# Minibinder contacts along the helices of FliT

The binder covers a long, mostly helical face of the flagellar protein FliT from Fictibacillus. Leucines and isoleucines form a greasy strip along this face, bordered by charged and polar side chains, with a phenylalanine-bearing loop at one end and a loop lysine at the other.

Target sequence: MGTISRLLEITQQLSAHVMKGLPKDDRELYIQRVNELLDQREAFLEEIPAHFTEEEKRQGLAILQLNEGFEPELDRQLKEIKMDIMLMNQKKTQSAHYANPYASVSGDGMFFDKKN

Starting minibinder, 75 residues: SYENWSAEERREALSLSGQRKAWAEVRSEYTAAKFGKRVPGMSLDKAVAKFKKEFPKVAAKVTPEQTREAVRQAL

Co-folded model of the target and the binder:
Amino acid sequence: MGTISRLLEITQQLSAHVMKGLPKDDRELYIQRVNELLDQREAFLEEIPAHFTEEEKRQGLAILQLNEGFEPELDRQLKEIKMDIMLMNQKKTQSAHYANPYASVSGDGMFFDKKN
Amino acid sequence: SYENWSAEERREALSLSGQRKAWAEVRSEYTAAKFGKRVPGMSLDKAVAKFKKEFPKVAAKVTPEQTREAVRQAL
Repeated sequence: MGTISRLLEITQQLSAHVMKGLPKDDRELYIQRVNELLDQREAFLEEIPAHFTEEEKRQGLAILQLNEGFEPELDRQLKEIKMDIMLMNQKKTQSAHYANPYASVSGDGMFFDKKN
Repeated sequence: SYENWSAEERREALSLSGQRKAWAEVRSEYTAAKFGKRVPGMSLDKAVAKFKKEFPKVAAKVTPEQTREAVRQAL
């Protein structure tokens, strides 16, 4: 299997992943997978031959079509994640008044006061 | 057209390098926002060791599994 075929396969996986949508839970795992796929693509991009066969040209066009299809959703998800980050940081600022730092750590609690 | 592009132009056209950079940045920022002031790249084992060093009395009152779970949620 050639380098362009491997790049196409990774791009198909990225497209399928992105088009499933940004989940409500476990977003850190979702973001990690997007980064893994983008990194794998970059590794194959460094191995692209100087000259494409006719088959490689068709595969390259297929990759470009996939990119056009999922790029808008990829960009939309990025903006949504940035909004999530902003809101999480804003809540920390709004909840800055000090409460008992020794509240229970039982269960899944951090040693911060918000749950305990 | 794509057929008349140089190898470098084709590589650039196939690339998502701008998106890759942006997504790497939000991974770091999201982790920091959700899990606090974690040092980037710190493993769970290192984070647990740091927690035990900073809060020895609290760490002594909970099980090792409770400690690992609390630290994992902070990562």

In the starting design, binder helix 1 lies near the target loop from Ile48 to Phe52, while binder helix 2 follows the strip past target Leu38, Leu78 and Ile85. Every structure and binding outcome here is a computed prediction, with no measured affinity behind it. Each step makes one swap in the parent, meaning the best design so far.

## Helix 1 and the following loop

Step 1, R10W, is predicted to bind more tightly than the starting design. Binder Arg10 hydrogen-bonds to the backbone of target Ala50 and rests against Phe52. Trp10 gives up that bond, keeps Phe52 and reaches target Lys57 and Gly60. A broad ring plausibly suits the space beside a glycine, but the pose also shifts, so the gain may not be purely local. Binder Trp5 takes over target Leu64 from binder Tyr2, which also leaves Gly60. Binder Glu3 gains a backbone hydrogen bond with target Lys57 while nearing the like charge of Glu54. This variant becomes the parent.

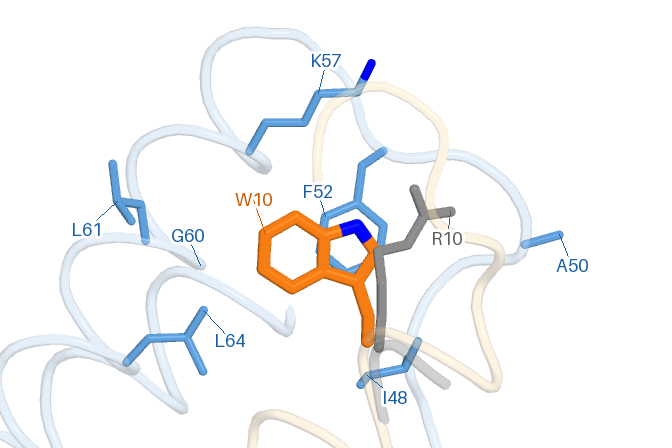
R10W, with the old side chain in gray, the new one in orange, and target residues including Ala50, Phe52, Lys57 and Gly60 in blue. The close-ups each come from a single predicted structure, whose polar contacts are dashed; a bond that most other predictions lack is treated as absent in the text.

Step 2 makes the swap L16Y, and the result is predicted to bind more weakly. From the loop after helix 1, binder Leu16 nestles among target Leu38, Arg41, Asn67, Phe70 and Glu71. Tyrosine keeps Leu38 and Glu71, adds Leu74 and hydrogen-bonds to Asp75, but leaves the rest of that pocket. Binder Gln19 also loses its hold on target Glu71 and Leu74. The long, flat side chain seems to fit less well than a compact branched one, and Leu16 stays.

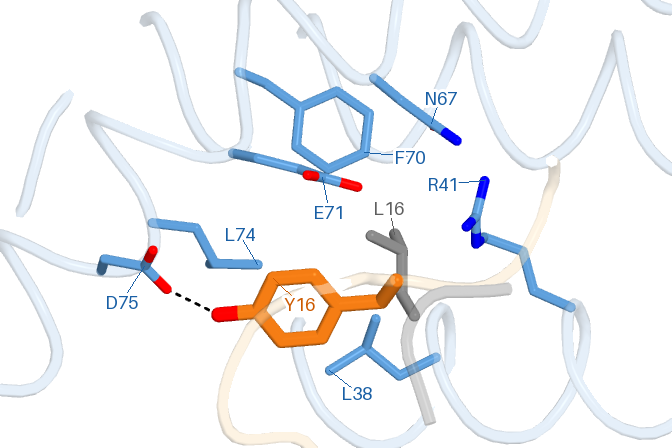
L16Y among target Leu38, Arg41, Asn67, Phe70, Glu71, Leu74 and Asp75.

## Around target Lys92

In step 3, G36A is predicted to bind far more tightly. Binder Gly36, in helix 2, only grazes target Lys92, and alanine makes no lasting target contact. Elsewhere, binder Lys61 gains a salt bridge with target Asp39, binder Ala32 and Ala33 lose backbone hydrogen bonds with Lys92, and binder Phe35 leaves target Glu28. These exchanges do not readily explain so large a gain. Alanine favors a helix much more than glycine does, so it may steady the binder's own fold. The parent now carries R10W/G36A.

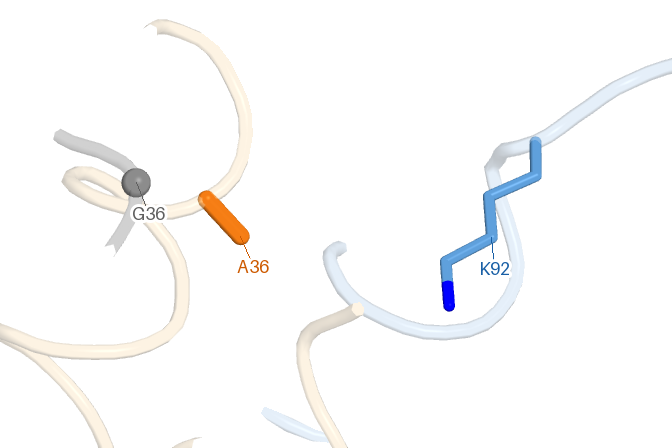
G36A, shown with target Lys92.

With A74Q in step 4, the binder is predicted to bind more weakly. Binder Ala74, in helix 5, makes a backbone hydrogen bond with target Lys92. Glutamine preserves it and also touches target Asn89, while binder Arg11 settles against target Leu45 and binder Val26 parts from target Lys82. The added contacts bring no net benefit, perhaps because a larger side chain is awkward at this end of the helix. The swap is dropped.

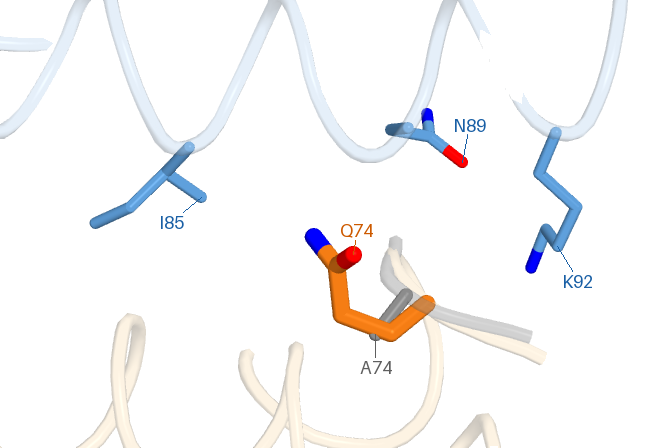
A74Q near target Ile85, Asn89 and Lys92.

## The flanks of helix 2

Step 5, A24Q, is predicted to bind about as tightly as the parent. Binder Ala24 has a backbone hydrogen bond with target Asn35, and glutamine adds a bond to target Asp39. Binder Arg11 again gains packing with target Leu45, and binder Val26 loses target Lys82. A hydrogen bond on this polar border may do little more than replace one with water. The parent keeps Ala24.

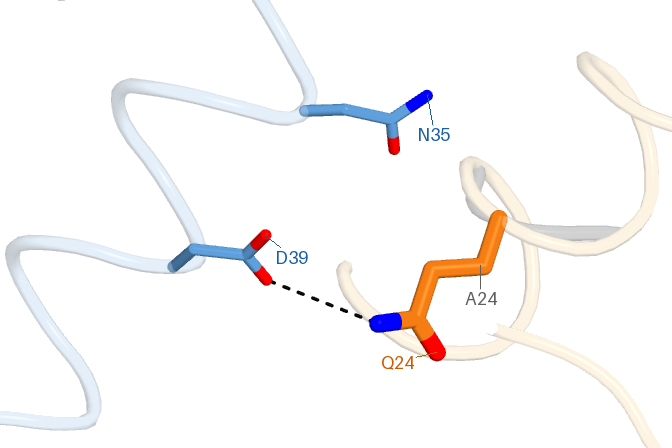
A24Q beside target Asn35 and Asp39.

Predicted binding also holds level with A33M in step 6. Binder Ala33 touches target Met88, whereas the longer methionine spans both Met88 and Ile85. Among the other changes, binder Glu29 forms a salt bridge with target Lys82, but binder Tyr30 loses Met88. Packing seems to be redistributed more than improved, and the swap is not kept.

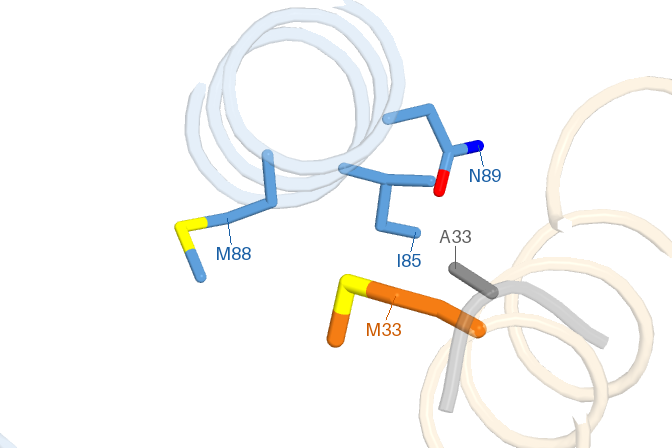
A33M with target Ile85, Met88 and Asn89.

Step 7 introduces K61I, with essentially no change in predicted binding. Binder Lys61, in helix 4, pairs with target Asp39, while isoleucine cannot form that salt bridge and only brushes target Asn35. That asparagine trades backbone hydrogen bonds with binder Trp23 and Ala24 for a bond with binder Arg27. The salt bridge thus looks dispensable, which argues against it as the source of the G36A gain. The parent is unchanged.

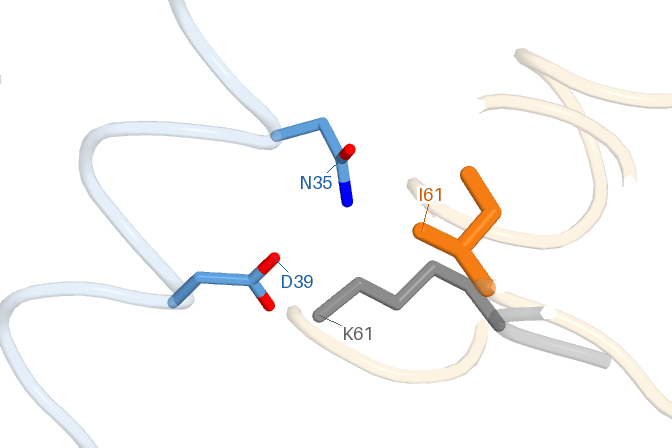
K61I, shown with target Asn35 and Asp39.

## The binder's tail and the polar border

In step 8, L75D is predicted to bind far more weakly. Leu75, the binder's last residue, makes a backbone hydrogen bond with target Lys92. Aspartate replaces this with a salt bridge to the same lysine, and binder Arg11 gains packing with target Leu45. These contacts alone would not suggest a large loss. An exposed charge pair may repay little of the cost of shedding water, and leucine may help seat the tail against the binder's own body. Leu75 is retained.

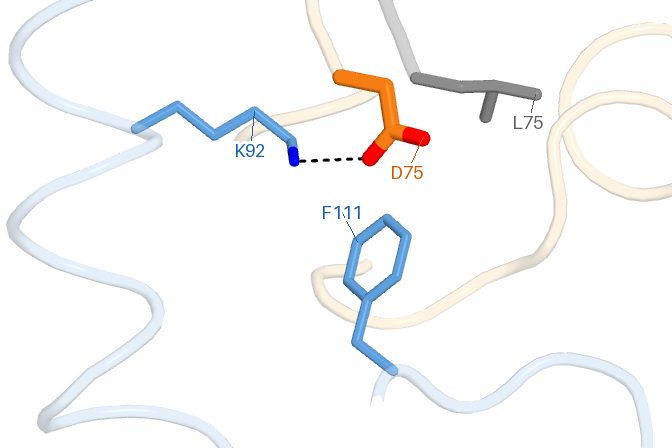
L75D with target Lys92 and Phe111.

The S15G variant of step 9 is predicted to bind much like the parent. Serine and glycine at this binder loop position both skim target Arg41 and Leu45. The neighbors rearrange: binder Trp10, Arg11 and Leu14 pick up target Ile48, Leu45 and Leu7, respectively, while binder Ala7 loses target Ala50 and binder Leu14 loses Leu45. The changes may offset one another, and Ser15 stays.

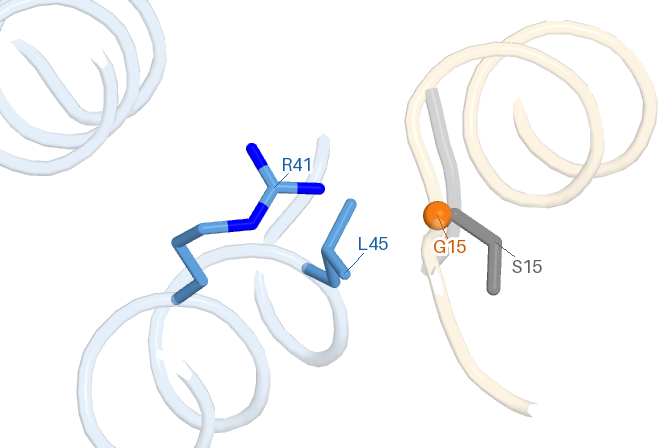
S15G next to target Arg41 and Leu45.

Step 10, Q73R, leaves predicted binding about where it was. Binder Gln73, in helix 5, has only glancing contact with target Asn89 and Lys92, and arginine retains just the touch on Asn89. The new charge finds no partner on the target, which probably explains the neutral result. It is not carried forward.

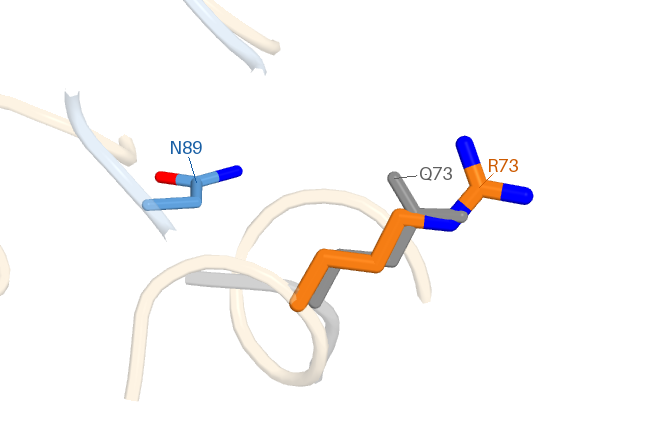
Q73R near target Asn89.

For A24H in step 11, predicted binding is again comparable to the parent's. Where binder Ala24 offers only a backbone hydrogen bond, histidine lies against target Asn35 and hydrogen-bonds to both Asn35 and Asp39. Binder Arg27 loses its packing with Asn35, and binder Arg11 gains some with target Leu45. As with glutamine, extra polar bonds here appear to buy little, so alanine remains.

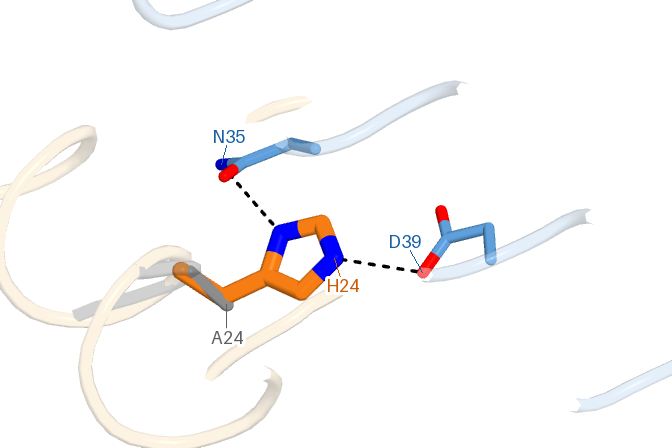
A24H beside target Asn35 and Asp39.

Step 12 brings S15Q, which is predicted to bind about equally well. Glutamine, like serine, stays at the fringe of target Arg41 and Leu45. Binder Ser17 gains a hydrogen bond to target Glu42, while binder Leu14 loses Leu45. Since neither removing nor lengthening the side chain matters much, position 15 seems to contribute little. The parent stands.

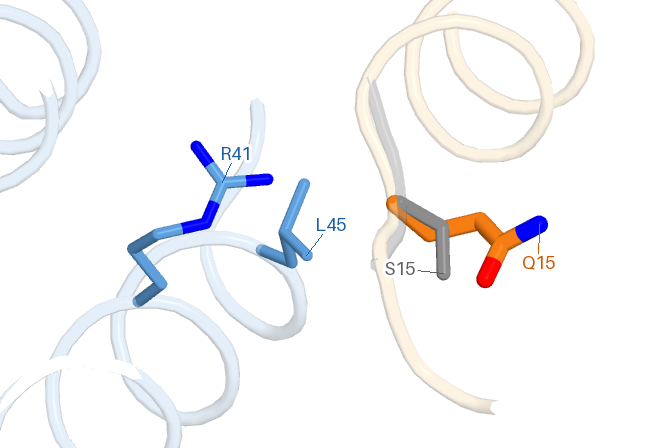
S15Q next to target Arg41 and Leu45.

## Along the hydrophobic strip

R11L, in step 13, makes no appreciable difference to predicted binding. Binder Arg11, in helix 1, hydrogen-bonds to the backbone of target Leu45 and leans on Ile48. Leucine exchanges both for nonpolar contact with Leu45. The two arrangements appear to be of similar worth, and the parent keeps arginine.

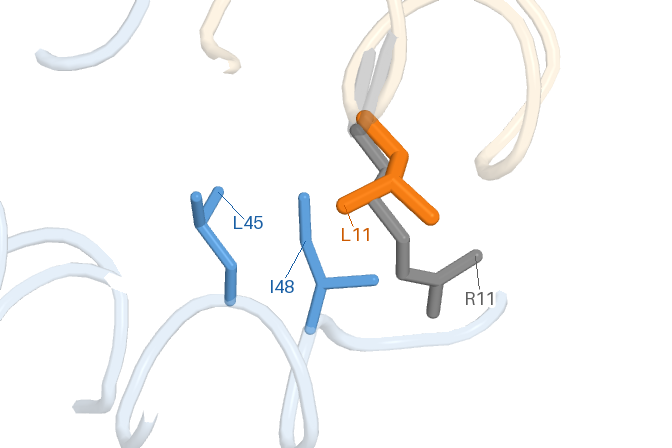
R11L with target Leu45 and Ile48.

In step 14, V26I is predicted to bind on a par with the parent. Binder Val26, in helix 2, already sits against target Leu78, Ile81 and Lys82, and isoleucine's extra carbon extends the contact to Ile85. Valine may already cover the useful part of this patch. The swap is set aside.

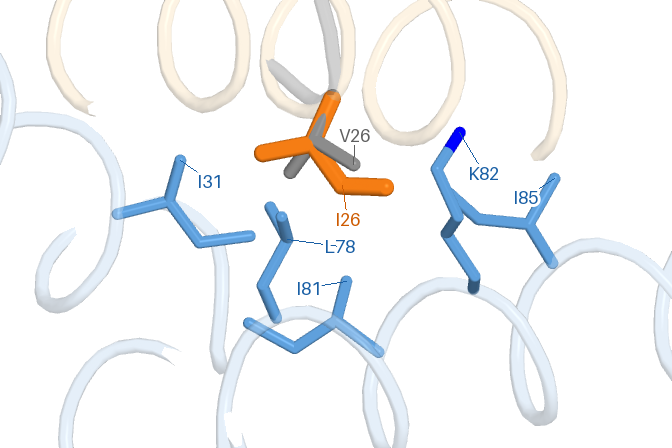
V26I among target Ile31, Leu78, Ile81, Lys82 and Ile85.

## Helix 5 and the binder's periphery

Step 15, A74L, is predicted to bind far more weakly. Binder Ala74 and Leu74 make the same backbone hydrogen bond with target Lys92, so the contacts do not account for the loss. Both polar glutamine and nonpolar leucine fare worse than alanine here, suggesting that bulk is the shared problem. Ala74 stays.

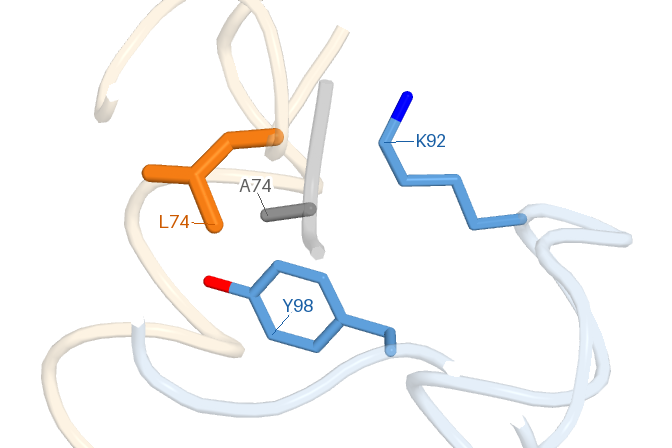
A74L with target Lys92 and Tyr98, the old binder overlaid on the new pose.

With F55Y in step 16, predicted binding is about the same. Neither phenylalanine nor tyrosine at this binder loop position makes sustained contact with the target, so the added hydroxyl presumably has nothing there to engage. Binder Arg11 gains packing with target Leu45, a contact that also appears in other neutral and weaker variants. The swap is not adopted.

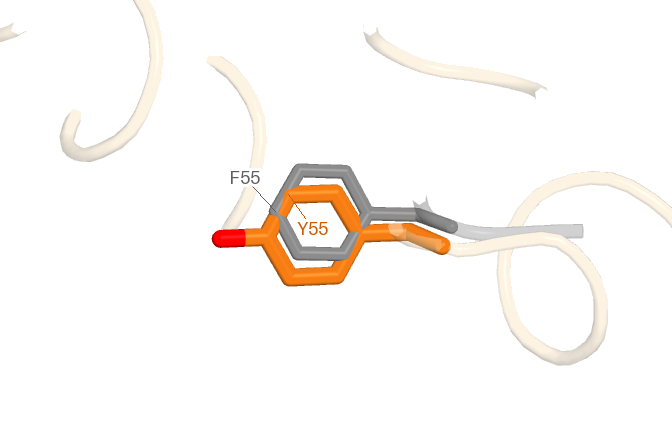
F55Y, with no target residue close enough to be drawn.

## The whole interface

The best design overall is R10W/G36A. It is predicted to bind far more tightly than the starting design, and its interface is modelled with confidence.

Final sequence: SYENWSAEEWREALSLSGQRKAWAEVRSEYTAAKFAKRVPGMSLDKAVAKFKKEFPKVAAKVTPEQTREAVRQAL

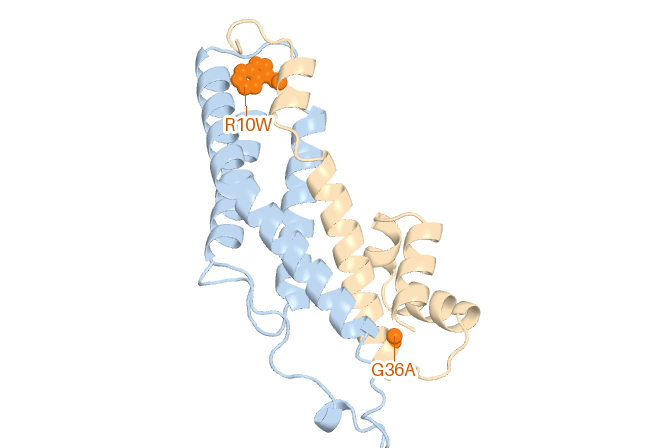
The final complex, with the target in pale blue, the binder in pale orange, and the side chains changed by R10W/G36A as orange spheres.

The predictions favor a binder that covers FliT's greasy strip with well-fitted nonpolar side chains. Binder Leu14 lies against target Gly60, Ile63 and Leu64, binder Trp23 reaches from target Ile31 and Leu38 across to Leu78 and Ile81, and binder Tyr30 meets target Ile85 and Met88. None of these is swapped, so their importance is inferred from contacts alone. Among the tested binder positions, the preferences are tryptophan at 10, compact leucine at 16, valine or isoleucine at 26, and helix-friendly alanine over glycine at 36. Near target Lys92, the binder does best with a small residue at 74 and leucine at 75.

Binder positions 11, 15, 24, 33, 55, 61 and 73 tolerate the swaps tried, and extra polar bonds along the border bring no predicted gain. The predictions argue against tyrosine at 16, a larger side chain at 74 and aspartate at 75, even where these offer a new contact with the target.